Designing a minibinder against Slit2

The target was the CTCK domain of human Slit homolog 2 protein (Slit2).

Target sequence: CRGERIRDYYQKQQGYAACQTTKKVSRLECRGGCAGGQCCGPLRSKRRKYSFECTDGSSFVDEVEKVVKCGCTRCV

Starting binder: AQIIRTLIQFLKAKAEIYKAKIEPLLQEFERIVKKPRKRRRDRRRLRRLQRQLKPLQRIYQIIQKAIAKLQAILA

Here is the predicted structure of the unmutated complex.
């Protein structure tokens, strides 16, 4: 189970619009498998504010949860 | 007043055509955004969907603004 480093725009849906951050976000994407029926996923995250722009012309500031550590945990 | 009401109905009908085009693209965008693990192709597809959505939603917003202006004249 490893964190793959990603530097790319963060996308989200806000109401009736598709939105993304105006700047690239550095974060980890957790990849790989775990033994014993565990799941590879985020162990620790940080919240940072980013500006978003949307397909309907609106903009806003919201927090993005950036994964900073990956590991194995119980699956839900 | 009757001419304005007729124009509002025409604009509402046009808006529905664009909504029908926008809705499946937004549903696909939402499906991919909600994926717990995304590949590079998933992120590329999200950007492509956003490029497709921009012009459609721009036109939809223009139509809605025109409707709102006409409704304000009737008030």
């Amino acid at each position: 189970c490893r964190g793959e480093r990603i530097r790319d725009y963060y996308q989200k849906q806000q109401g009736y619009a598709a939105c993304q951050t105006t700047k690239k976000v550095s974060r980890l994407e957790c990849r790989g498998g775990c033994a014993g029926g565990q799941c590879c996923g985020p162990l620790r995250s940080k919240r940072r504010k980013y500006s978003f722009e949307c397909t309907d012309g609106s903009s806003f500031v919201d927090e993005v949860e950036k994964v900073v550590k990956c590991g194995c945990t119980r699956c839900v | 007043a009757q001419i304005i009401r007729t124009l509002i109905q025409f604009l509402k009908a046009k808006a529905e055509i664009y909504k029908a085009k926008i809705e499946p693209l937004l549903q696909e965008f939402e499906r991919i955004v909600k994926k717990p693990r995304k590949r590079r192709r998933d992120r590329r597809r999200l950007r492509r969907l956003q490029r497709q959505l921009k012009p459609l939603q721009r036109i939809y917003q223009i139509i809605q603004k025109a409707i709102a202006k006409l409704q304000a004249i009737l008030a």

All structures and binding outcomes here were predicted by computer rather than measured.

With Gln27→Gly in the binder's first helix, affinity was predicted to stay put. Neither residue made steady contact with the target, and the starting design remained the reference, the best design so far.

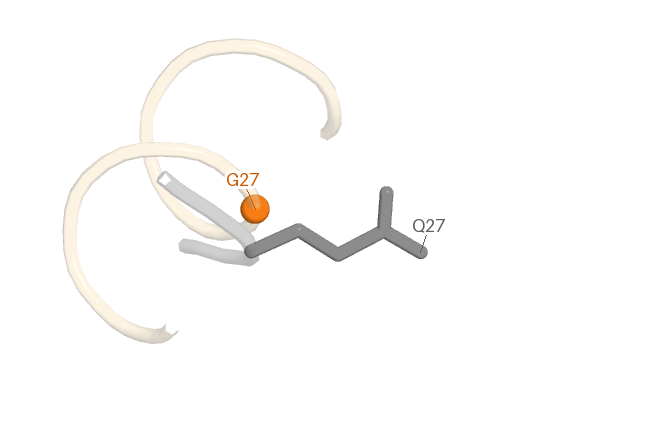
Gln27→Gly, with the old side chain gray and the new orange; target residues, blue in close-ups, are too distant to appear. Only one of the repeated predictions is pictured each time, with dashes for its possible hydrogen bonds; the text goes by what most predictions agree on, which may be fewer bonds.

The computed effect of Phe10→Val was neutral. This first-helix position also had no lasting contact before or after, and the substitution was dropped.

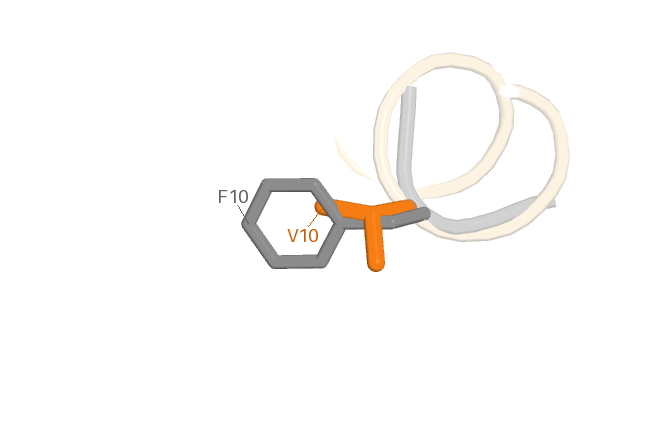
Phe10→Val, with the old binder laid onto the new pose and no target residue nearby.

With Val33→Leu and Gln50→Arg, modelled binding appeared slightly enhanced. On the first helix, the longer Leu33 reached beyond target Gln11 to Lys12 and Gln13. On the second, Arg50 hydrogen-bonded to the target backbone at Glu53, whereas glutamine had bonded at Ala18. Either change could have helped, and this mutant became the reference.

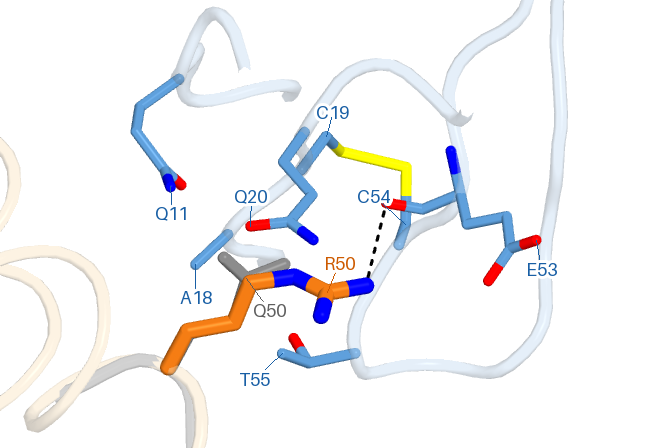
Gln50→Arg beside target Ala18, Gln20, Glu53 and Thr55.

The Phe29→Glu and Lys54→His mutant's predicted affinity fell sharply. In the reference, Phe29 lay against target Gln11, Gln13 and Ala18, while Lys54 only grazed target Thr55. The mutant could not be placed reliably, so its contacts were unknown, but trading a packed ring for a charge was a plausible cause.

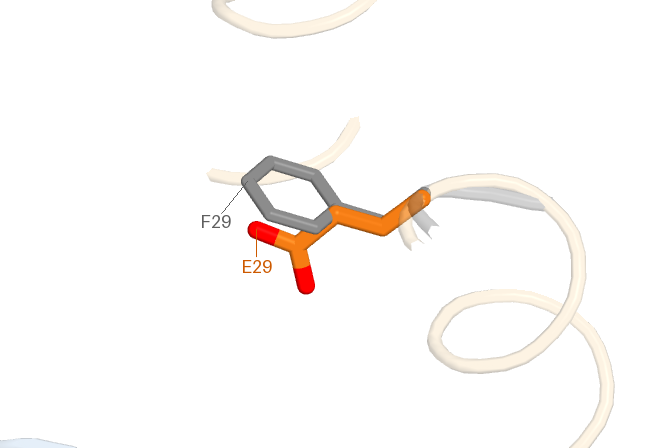
Phe29→Glu, with the old binder laid onto the new pose and no target residue nearby.

What Phe29→Asp and Lys54→Asn did to computed binding was weaken it greatly. Again no trustworthy pose emerged. Both acidic replacements pointed to a need for Phe29's broad nonpolar face, although neither was tested apart from a change at position 54.

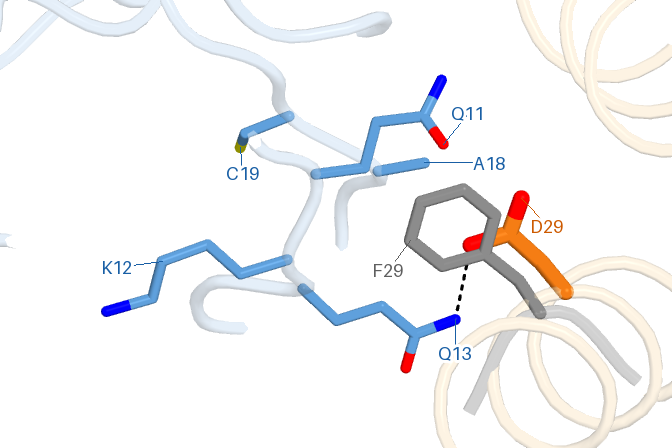
Phe29→Asp beside target Gln11, Lys12, Gln13 and Ala18.

Predicted affinity after Glu23→Asp and Arg50→Ile was much improved. Glu23 had only brushed target Tyr16, but the shorter Asp23 packed against it and formed a hydrogen bond. Ile50 gave up the bond to target Glu53 while staying against Gln20 and Thr55, suggesting that compact nonpolar packing sufficed there. Both substitutions entered the reference.

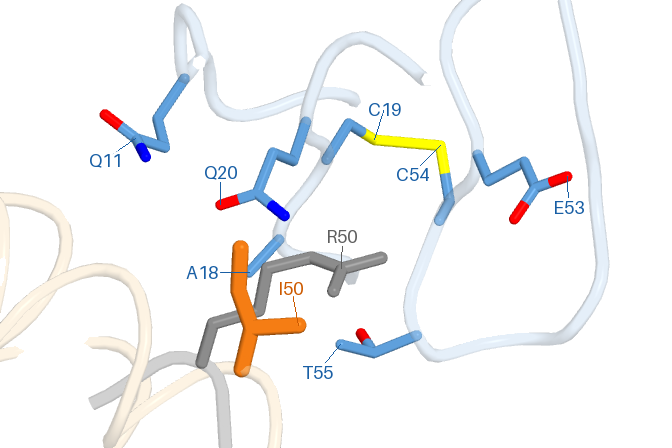
Arg50→Ile beside target Gln20, Glu53 and Thr55.

With Lys19→Trp and Leu53→His, affinity was expected to decrease. Trp19 settled against target Tyr16, which lysine had hardly reached, and His53 added a hydrogen bond to the packing on target Thr55. However, binder Ile22 and Asp23 both lost Tyr16, so the bulky tryptophan may have displaced more useful contacts.

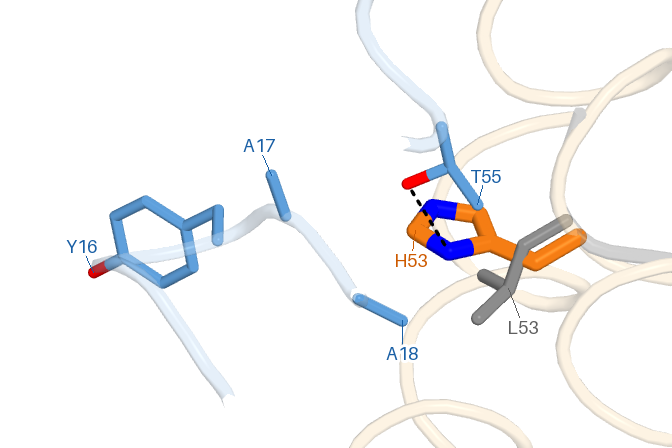
Leu53→His beside target Tyr16, Ala17, Ala18 and Thr55.

The modelled effect of Asp23→Glu with Ile50→Tyr was unfavorable. Tyr50 touched more of the target than isoleucine had and bonded to the Glu53 backbone, but binder positions 22, 23 and 26 all lost target Tyr16. Broader contact in one place apparently failed to repay that loss.

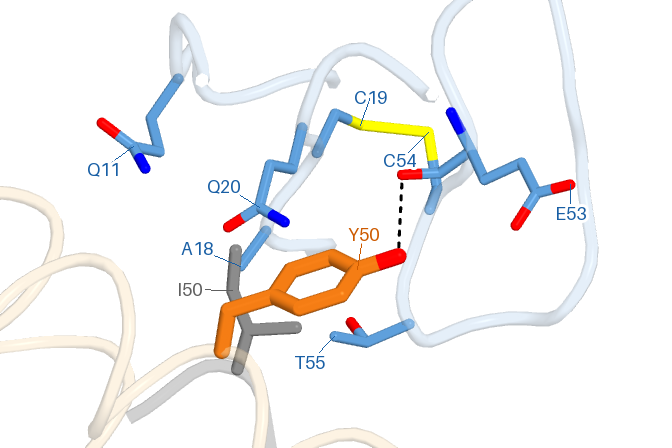
Ile50→Tyr beside target Ala18, Cys19, Gln20, Glu53 and Thr55.

In the presence of Arg43→Ile, predicted binding appeared slightly enhanced. On the second helix, Arg43 had formed salt bridges with target Asp8 and Glu29, but also sat near the target's positive Arg27. Isoleucine kept the packing on target Ile6 and Asp8 without that repulsion, and binder Arg40 gained a hydrogen bond to the target backbone at Arg5. These gains may have outweighed the lost bridges. The mutant became the reference.

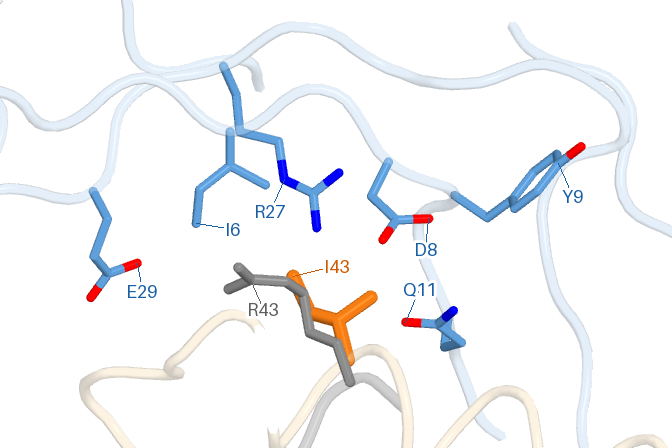
Arg43→Ile beside target Ile6, Asp8, Arg27 and Glu29.

The Lys38→His and Arg39→Lys mutant's computed affinity was essentially maintained. In the loop between the binder's helices, the backbone hydrogen bond from position 38 moved from target Arg31 to Glu29, while position 39 still held a positive charge near Arg31. Neither substitution was kept.

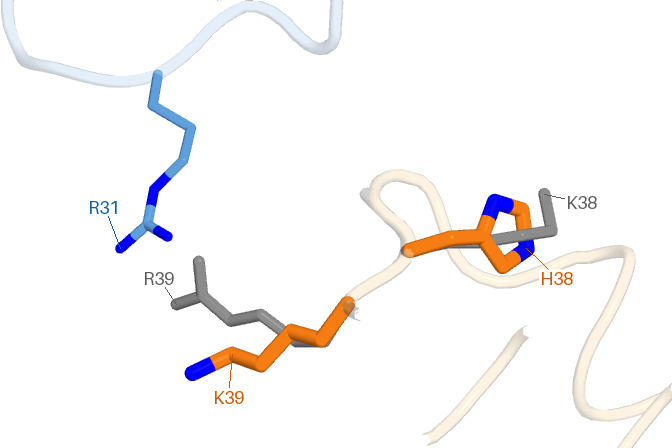
Lys38→His and Arg39→Lys beside target Arg31.

On its own, Asp23→Glu weakened predicted binding. The hydrogen bond to target Tyr16 vanished, as did the packing of binder Ile22 and Leu26 on that ring. Glutamate has the same charge and just one more methylene group, so geometry seemed to be what mattered. This isolated a benefit of Asp23, which stayed in the reference.

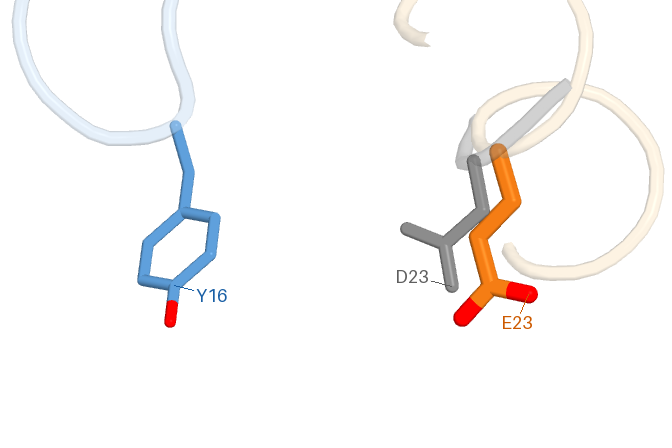
Asp23→Glu beside target Tyr16.

Modelled affinity after Arg47→Phe and Ile50→Val was greatly reduced. Phe47 rested on target Asp8 and Tyr9 but could not replace arginine's salt bridge to Asp8. The smaller Val50 held target Thr55 and lost Gln20. Either loss along the second helix could have contributed.

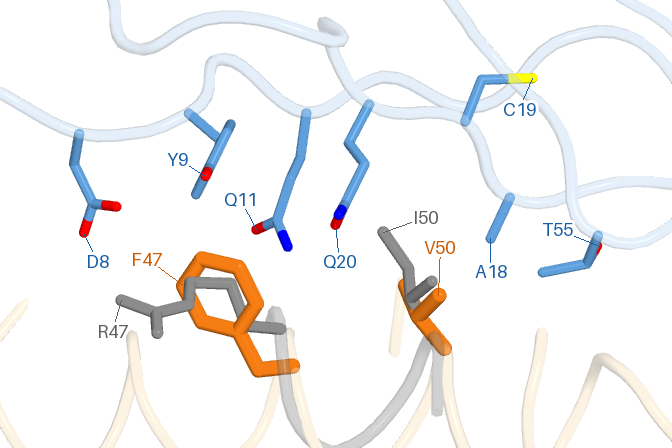
Arg47→Phe and Ile50→Val beside target Asp8, Tyr9, Gln20 and Thr55.

With Asp23→Glu and Ile43→Arg, affinity was predicted to drop steeply. Position 23 again lost its bond to target Tyr16. Arg43 recovered a salt bridge with target Asp8 but brought its charge back beside Arg27. The result agreed with the separate tests at both positions.

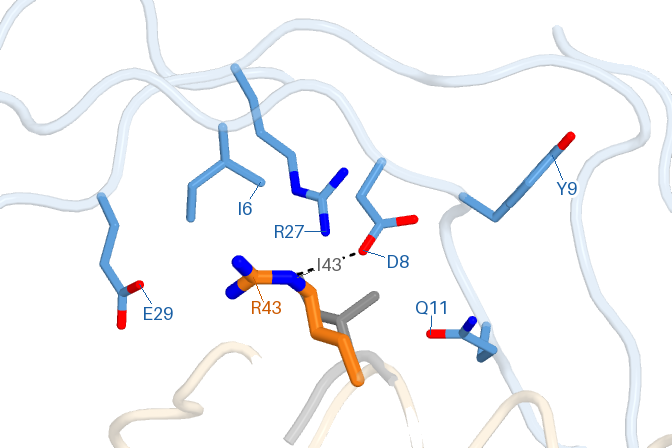
Ile43→Arg beside target Ile6, Asp8 and Arg27.

The computed effect of Arg37→His with Leu46→Tyr was strongly unfavorable. In the binder's loop, His37 bonded to target Glu29, where arginine had reached the backbone of Cys40. Tyr46 lay on target Gln11 as leucine had, but nearby binder residues Arg40 and Ile43 lost their hold on the target strand. A shorter loop anchor or a bulkier helix residue could have shifted this end of the binder.

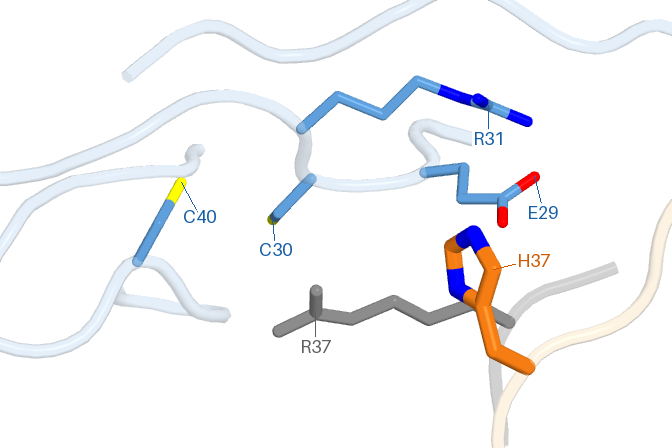
Arg37→His beside target Glu29, Arg31 and Cys40.

With Ile43→Lys and Gln57→Thr, modelled binding appeared greatly diminished. Lys43 kept target Asp8 but lost Ile6. Gln57 had hydrogen-bonded to both target Thr55 and the Tyr16 backbone, whereas threonine merely rested against Thr55 and Asp56. It was probably too short to bridge the two target loops, though its share of the decline was unclear.

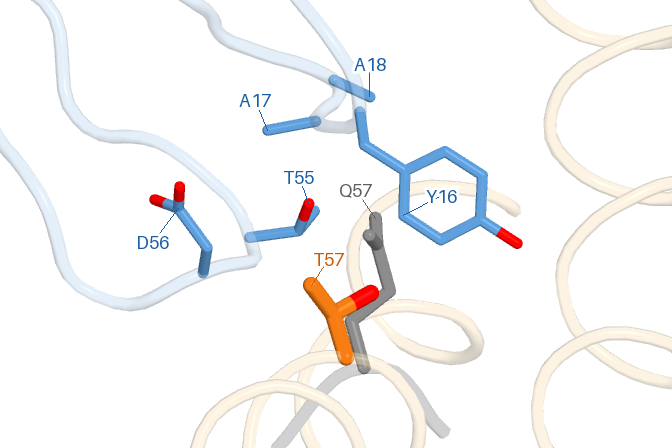
Gln57→Thr beside target Tyr16, Thr55 and Asp56.

The Arg40→Met and Arg47→Tyr mutant's predicted affinity decreased. Met40 leaned on target Asp8 instead of bonding to the Arg5 backbone. Tyr47 touched target Tyr9 and Gln20 but gave up the Asp8 salt bridge. Packing seemed a poor exchange for this pair of polar interactions.

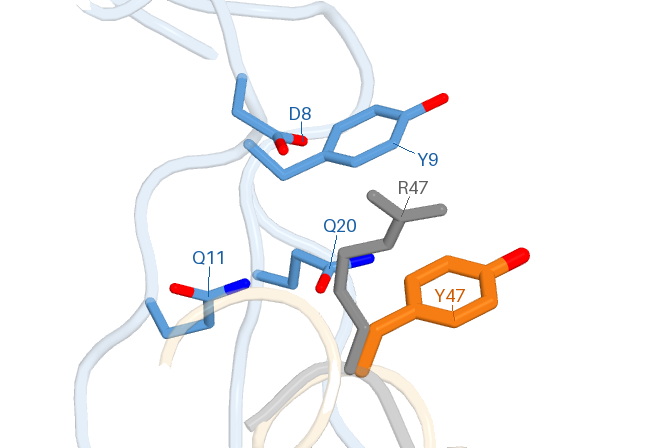
Arg47→Tyr beside target Asp8, Tyr9 and Gln20.

Together, Ile43→Phe and Arg58→Tyr weakened computed binding. Phe43 retained target Ile6 but lost Asp8, while position 58 only skimmed target Thr55 in either form. A poorer fit of the flat ring at position 43 was the likelier explanation, though it was not tested alone.

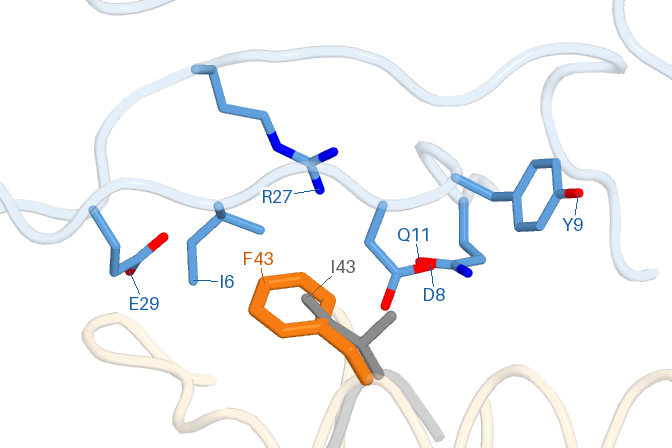
Ile43→Phe beside target Ile6, Asp8 and Arg27.

Predicted affinity after Ile43→Val and Gln57→Val was reduced. Val43 preserved the packing on target Ile6 and Asp8. Val57 lay against target Thr55 and Asp56, but its nonpolar side chain could not make glutamine's hydrogen bonds. Binder Ile22, Asp23 and Leu26 also lost contacts with target Tyr16, hinting that Gln57 helped hold that loop in place.

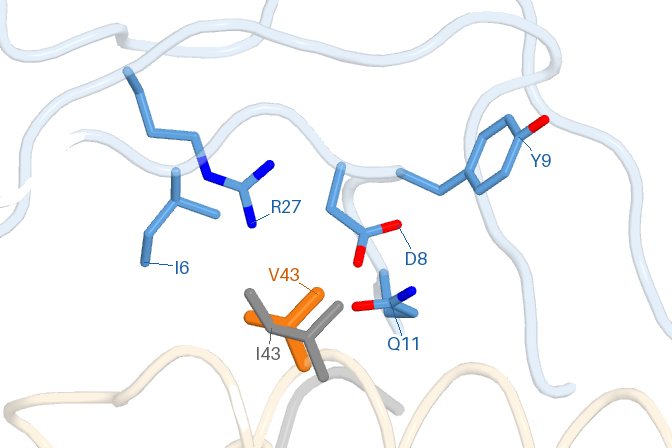
Ile43→Val beside target Ile6, Asp8 and Arg27.

The best design overall carried Glu23→Asp, Val33→Leu, Arg43→Ile and Gln50→Ile, and was predicted to bind far better than the starting binder.

Final binder: AQIIRTLIQFLKAKAEIYKAKIDPLLQEFERILKKPRKRRRDIRRLRRLIRQLKPLQRIYQIIQKAIAKLQAILA

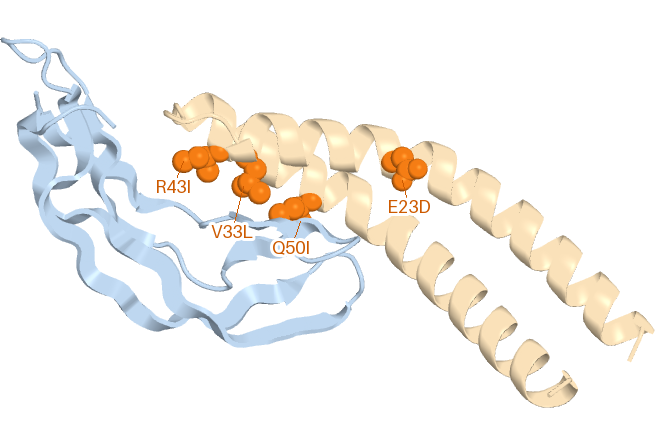
The final complex, with the target pale blue, the binder pale orange and side chains that differ from the start as orange spheres.

For this target, the predictions favored a first helix that gathered around target Tyr16, with nonpolar Ile22 and Leu26 for packing and the short Asp23 for a hydrogen bond. Farther along, aromatic Phe29 and aliphatic Leu33 covered the target strand from Gln11 to Gln13. On the second helix, they favored isoleucine at position 43, against target Ile6 and Asp8, and, less certainly, at position 50, against target Gln20 and Thr55. Long polar side chains supplied further links: Arg37 and Arg40 to the target backbone, Arg47 to target Asp8, and Gln57 to target Tyr16 and Thr55.

The clearest things to avoid were glutamate at binder position 23 and, more mildly, arginine at 43. Paired substitutions also argued against an acid at 29, an aromatic ring at 47 and a short side chain at 57. New contacts elsewhere did not improve predicted binding when they came at the expense of the hold on target Tyr16.